# Nanobody mutants against the CheD surface

The target was the probable chemoreceptor glutamine deamidase CheD from Chlorobium sp. N1.

Target sequence: MTGMMIQPQQTVVYTGEVATTRSGEILISSPLGSCIAICAYCPGNRVGGLAHVMLPGHPPSAATTDRNRYAGHALKTLLNDMREKGAEPETLRVCLIGGANVLKREHDTIHIDNLHSLTAILENAGIPVCCSSTGGFERMIARLDTQNGILFQSIGNSPETRLFDFHSTH

Starting nanobody (numbered sequentially along the chain): QVQLQESGGGLVQAGGSLRLSCVASGRISRVLRIVWFRQAPGKERKFVAAIVITTTFYAESVKGRFTISRDNAKNTVHLQMNSLKPEDTAVYYCHSKSFERNEDYWGKGTQVTVSS

A model of the two together, with the target as the first chain:
């Protein structure tokens, strides 16, 4: 037993999923191409969340399945779930990672549409974006350490770097 | 209604430069997103460059040669095109979108011709 490393619990957030925690878990996105990770944290209560957004806007109808694939519904789920865990809206901080043109398709703007719709939705909700790592041609991975309130990212095959400290004042 | 007007096209020799402008006007005080597309005769319209707030995007074929920028005071987006090649010859269109209104806004296009 003495030689075993204790690993923090990790939850992988796949495309169209939303995960929240107040127990200090690591929330890590599956690879982000044109998708965008909404990385949210409330420092006072250590409530964190990650949404892996695939599509811009809102679900087109009530019959639409997998509604958290859409930016608007994903954000609503994320915020409601975080609030249920004690997050206070006034202390909520949000970062964005992803929205790359990984397939380099010159006829496809889904990565741009995802960023546009999400930033418009966040702006309309009065939620400022503290930090963004979006665009480019390389897939990204977001890793939110909810125990410490630190957001990490990796871009392509590069080593992981610290992107944002949610406890920072600026 | 939002209207988009492109300008700055013309004829230029390979290796030269042009600067396109897209001016937004109408019932909108701010345009969050401008995307430049281009379409050569007989070809599909292709993405060139975009700006969403401050985030910029480039097609691989133009990265390092083209630069998109925004002048919010004039509600204008510029596309600086350097090191132009004959394959850049196309009609260039600017585009914006409103997800809330489910509306697309297109300019009429401006011709860019790059001679060898």

All structures and outcomes here are predictions, with no experimental affinity measurements behind them.

## CDR2 and the target helix

The first mutant, V52Y, replaced a CDR2 valine that rested against the target's Leu115 and His116. It underperformed the starting design in silico by a wide margin. No reliable binding mode emerged, possibly because a tyrosine ring was too bulky for the space the valine filled against the helix.

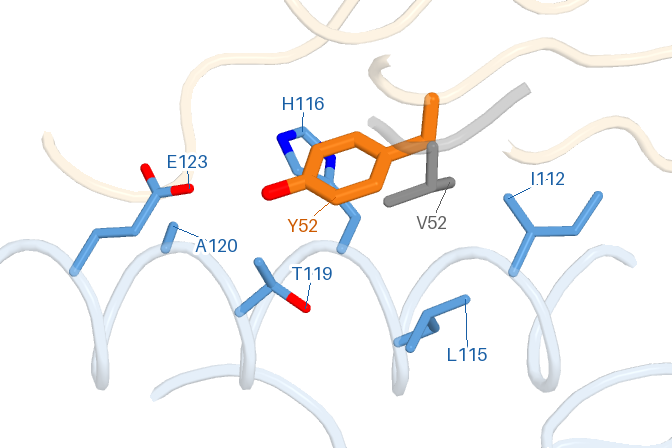
V52Y near target Leu115, His116 and Thr119, with the old side chain in gray, the new one in orange and target residues in blue. In every panel, a dashed line is a polar contact in that particular model; the text counts only contacts that most of the models share.

A50L enlarged a CDR2 alanine that lay against the target's Ile112. This mutant also underperformed badly in silico, and its position on the target was uncertain. Leucine suits a hydrophobic partner chemically, so the likelier problem was a lack of room.

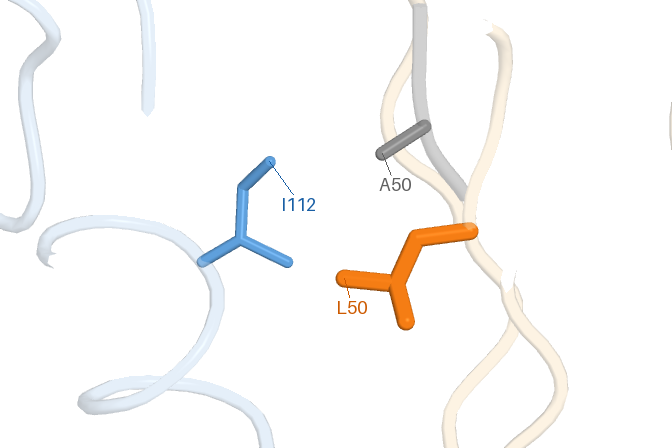
A50L beside target Ile112.

## CDR3 along the helix

K97E reversed the charge of a CDR3 lysine that only grazed the target's Asp113 and His116. In silico, it underperformed the running best, still the starting design, by a large margin. The complex could not be modelled with confidence. A carboxylate near Asp113 may have replaced attraction with repulsion.

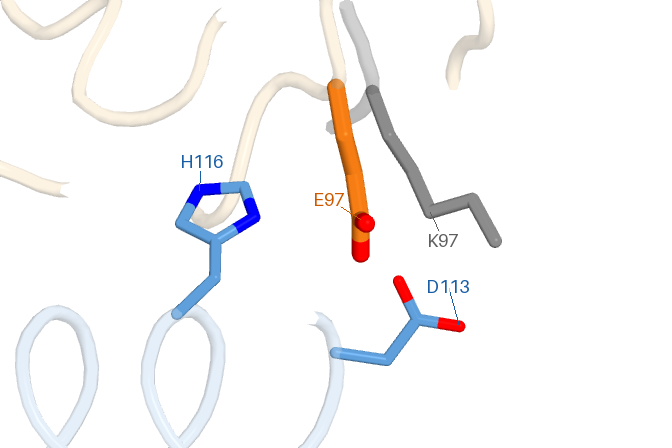
K97E laid onto the earlier design's pose, near target Asp113 and His116.

K97Y put a neutral aromatic ring in place of the same lightly touching lysine. It too underperformed severely in silico, with no dependable placement. Repulsion could not explain both mutants, which suggested that the lysine's positive charge or slender shape mattered more than its sparse contacts implied.

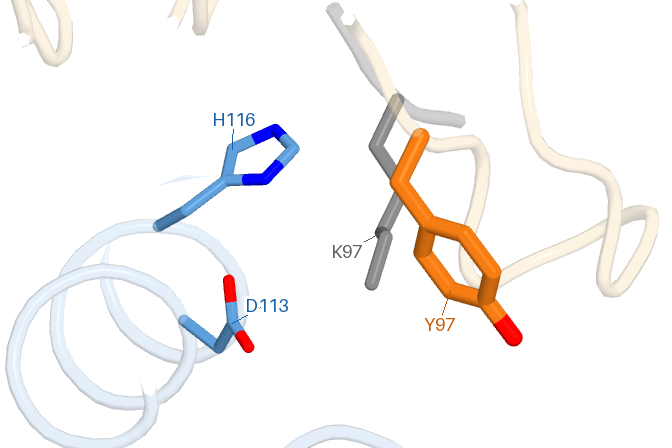
K97Y near target Asp113 and His116.

F99R removed a CDR3 ring that nestled against the target's Pro56, Asp113, His116 and Ser117. The mutant underperformed the running best in silico. The arginine gave up those contacts and hydrogen-bonded to the target's Asn124 instead, apparently a poor trade for broad aromatic packing.

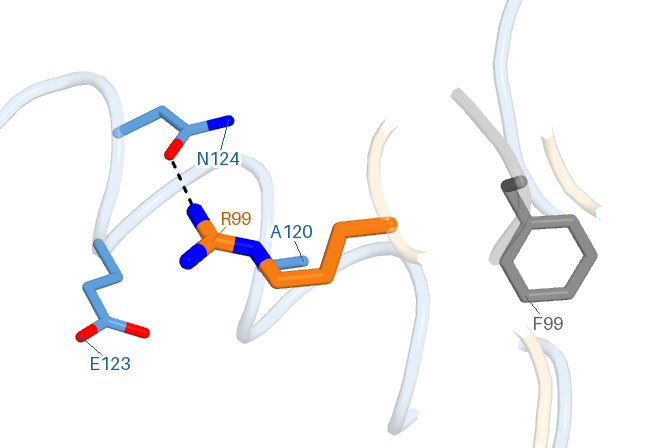
F99R near target Ala120, Glu123 and Asn124, with the old binder laid onto the new pose.

## CDR1 at Asp113 and His116

R33K shortened a CDR1 arginine that formed a salt bridge with the target's Asp113 and leaned on its His116. The result underperformed in silico. No trustworthy pose was found, so positive charge alone did not seem enough to preserve the arrangement.

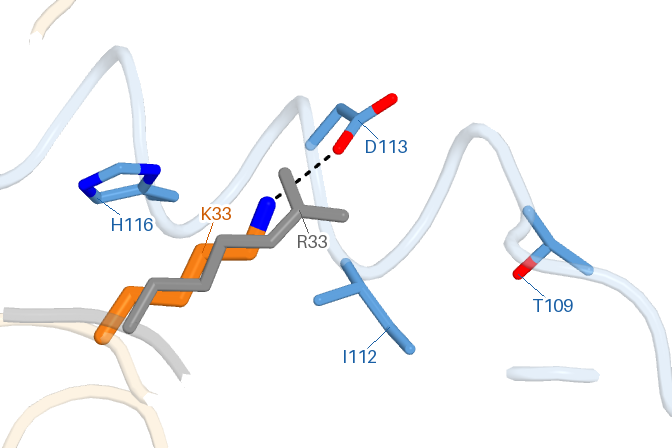
R33K near target Ile112, Asp113 and His116.

R33G removed that side chain altogether, along with its means of pairing with Asp113. This mutant strongly outperformed the starting design in silico and became the running best. The backbone of Gly33 hydrogen-bonded to the target's His116, and the binder's Phe99 gained contact with target Gly57. Meanwhile the binder's Glu60 lost its packing on target Lys104 and Phe137 and its salt bridge to Lys104. Clearing the side chain probably let the main chain approach the helix, a fit that seemed worth more than the lost charge pairs.

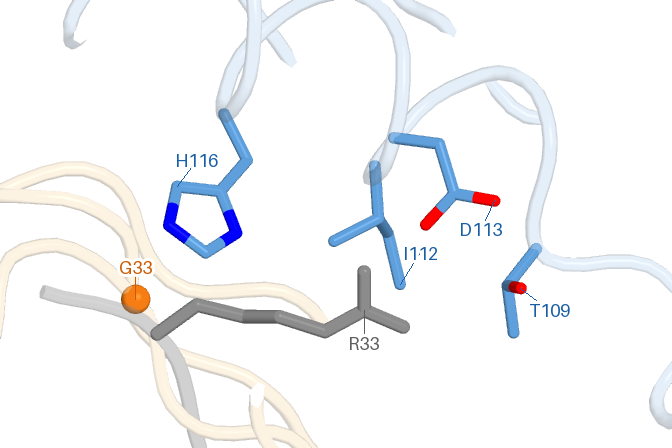
R33G near target Ile112, Asp113 and His116.

## The edges of CDR2 and CDR3

On the R33G background, F57A trimmed a CDR2 ring that covered the target's His111, Ile112, Leu115 and Gly135. It underperformed the running best in silico. Alanine reached only Ile112. The binder's Ile53 now packed against target Thr119 and its Glu60 regained the Lys104 salt bridge, but these gains apparently could not replace the buried ring.

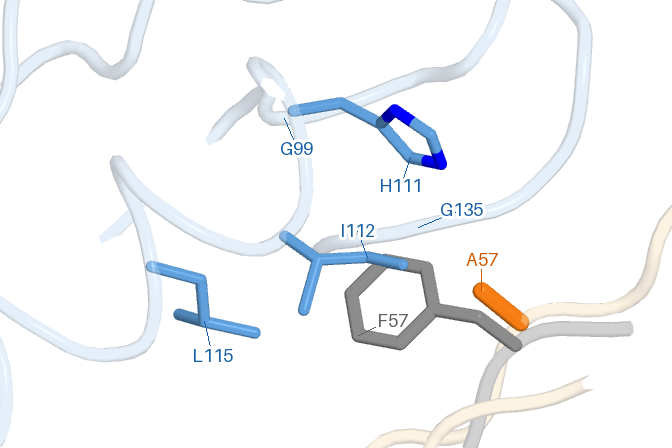
F57A among target His111, Ile112, Leu115 and Gly135.

E100S changed a CDR3 glutamate that just brushed the target's Asn124. The mutant roughly matched the running best in silico and was not kept. Serine made no lasting contact, suggesting that the glutamate had contributed little on this background.

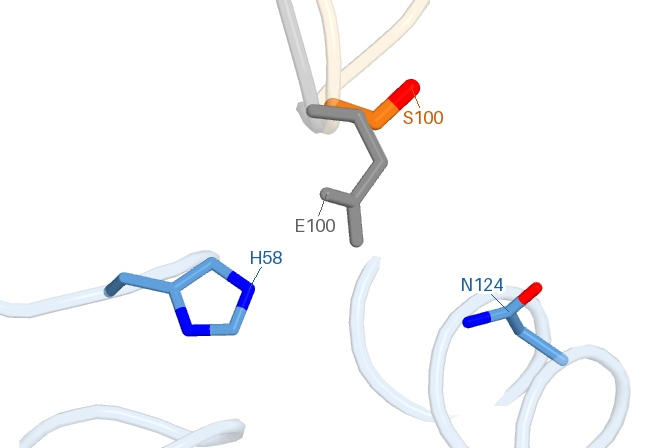
E100S near target His58 and Asn124.

I53V shortened a CDR2 isoleucine in marginal contact with the target's Thr119. It outperformed the running best in silico and was carried forward with R33G. The valine's own contact stayed marginal, and the changes lay elsewhere. The binder's Leu32 met target Thr119 and its Lys46 met target His107, while its Phe47 lost a backbone hydrogen bond to target Glu106 and its Ala59 lost contact with that residue. A small reseating may have helped, though these contacts did not clearly explain the gain.

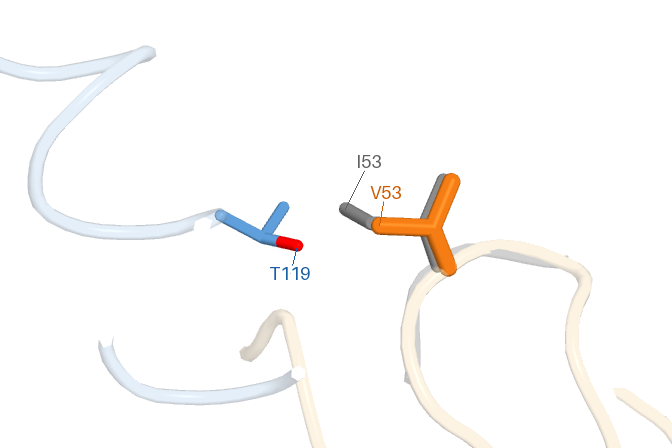
I53V beside target Thr119.

K97E was then made on the new running best, in which the binder's Lys97 only skimmed the target's His116. Once again it underperformed heavily in silico and gave no credible pose. The need for this lysine seemed to persist despite the changes in CDR1 and CDR2.

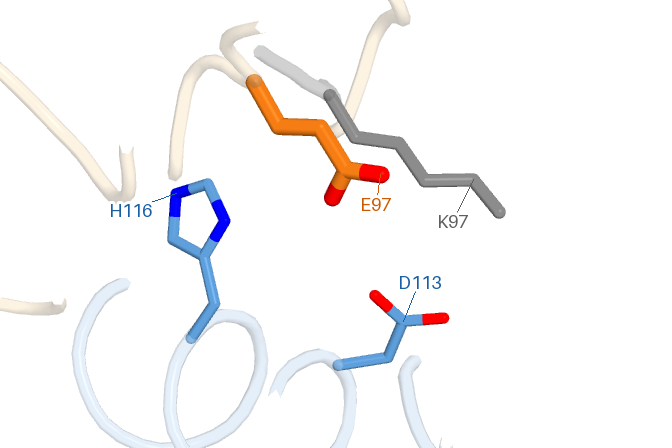
K97E on the updated background, laid onto the earlier design's pose near target Asp113 and His116.

T54E added a charge at a CDR2 position with no consistent target contact. In silico it ran about level with the running best and was set aside. The glutamate found no partner either, as expected for a site facing away from the target, and the binder's Lys46 lost its contact with target His107 at no evident cost.

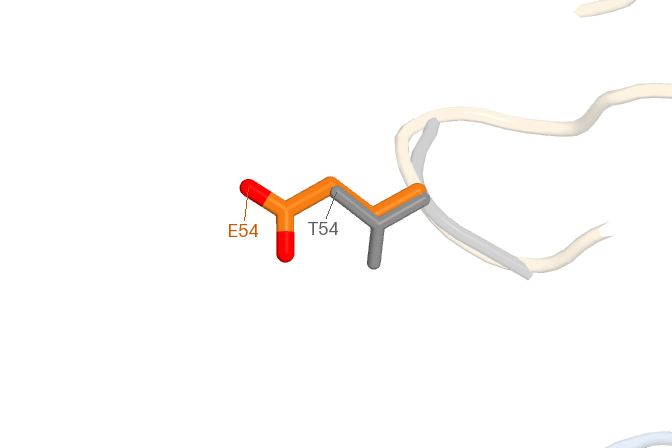
T54E, with no target residue close enough to be drawn.

## CDR1 along the helix

G33L put a side chain on the binder glycine whose backbone bonded to the target's His116. This mutant underperformed the running best in silico. Leucine packed against target Ile112 and His116, but the backbone bond disappeared, and the binder's Val31 took over from Leu32 against target Thr119, Ala120 and Glu123. Arginine, lysine and leucine had all fared worse than glycine here, consistent with side chains obstructing a close main-chain approach.

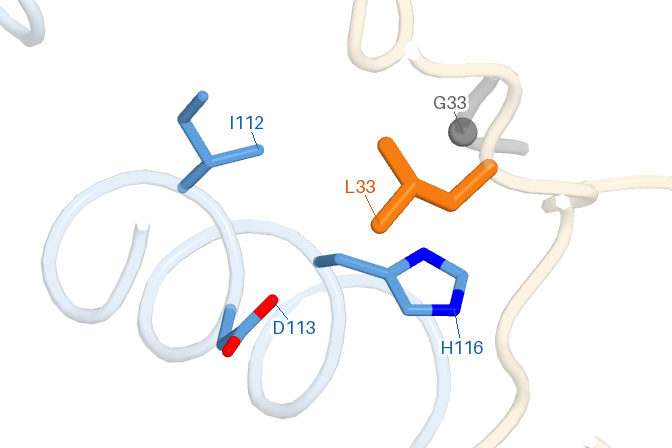
G33L near target Ile112, Asp113 and His116.

S29P replaced a CDR1 serine that had no stable contact with the target. The mutant outperformed the running best in silico and took its place. Proline stayed out of contact too, but its neighbors shifted: Arg30 packed against target Glu123, Val31 settled on target Thr119 and Ala120, and Leu32 left all three. Proline restricts the backbone and may have favored a better-fitting loop shape. Since G33L had produced a similar exchange of Val31 for Leu32, that exchange alone was no guarantee of improvement.

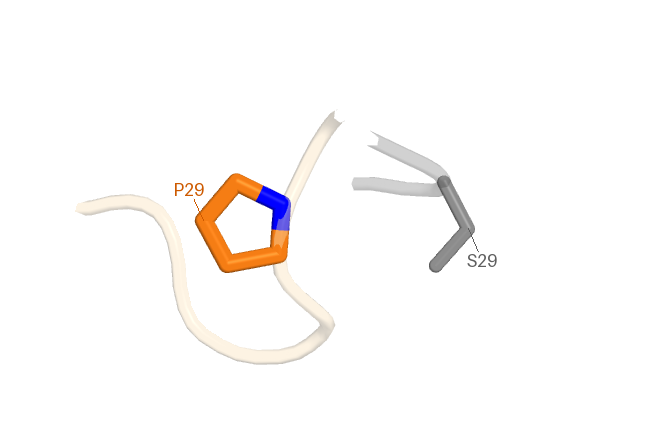
S29P with the old binder laid onto the new pose and no target residue close enough to be drawn.

R30K changed the CDR1 arginine that both lay against the target's Glu123 and formed a salt bridge with it. It was about even with the running best in silico and was not adopted. Lysine kept the packing without the salt bridge, suggesting that this particular charge pair added little.

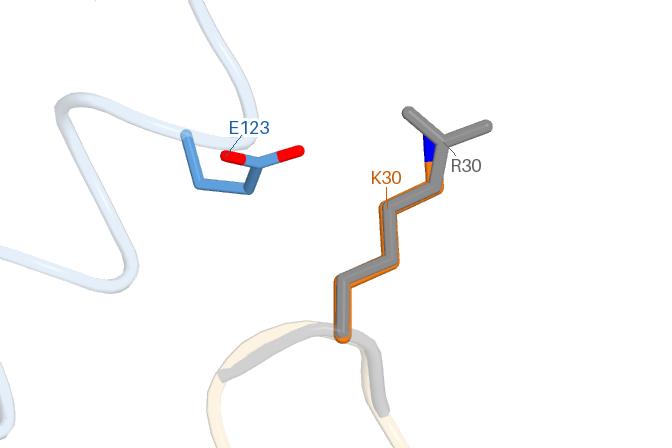
R30K beside target Glu123.

## The complex as a whole

The best design carried S29P, R33G and I53V. It far outperformed the starting nanobody in silico, and its interface was predicted with confidence.

Final sequence: QVQLQESGGGLVQAGGSLRLSCVASGRIPRVLGIVWFRQAPGKERKFVAAIVVTTTFYAESVKGRFTISRDNAKNTVHLQMNSLKPEDTAVYYCHSKSFERNEDYWGKGTQVTVSS

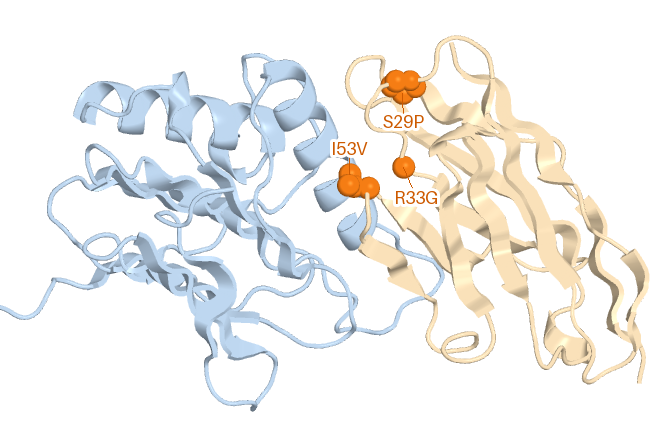
The final complex, with the target in pale blue, the binder in pale orange and side chains that differ from the start as orange spheres.

The predictions favored a close fit along the target helix bearing Ile112, Leu115 and His116. On the binder, that meant small hydrophobic residues at Ala50 and Val52, and glycine at position 33 with its backbone bonded to His116. Aromatic rings flanked this center, with Phe57 over target His111, Ile112, Leu115 and Gly135, and Phe99 between target Pro56, Gly57 and the helix. Lys97 was favored despite its slight contact, as were valine at position 53 and proline at position 29.

The binder's Phe37 and Phe47 also packed on target Thr109, its Phe47 and Ser61 hydrogen-bonded to target Glu106, and its Glu60 paired with target Lys104, though none of these binder residues was mutated. Binder positions 30, 54 and 100 tolerated the polar substitutions tried. The predictions argued against added bulk at positions 33, 50 and 52, against removing the ring of Phe57 or Phe99, and against replacing Lys97 with an acidic or aromatic residue.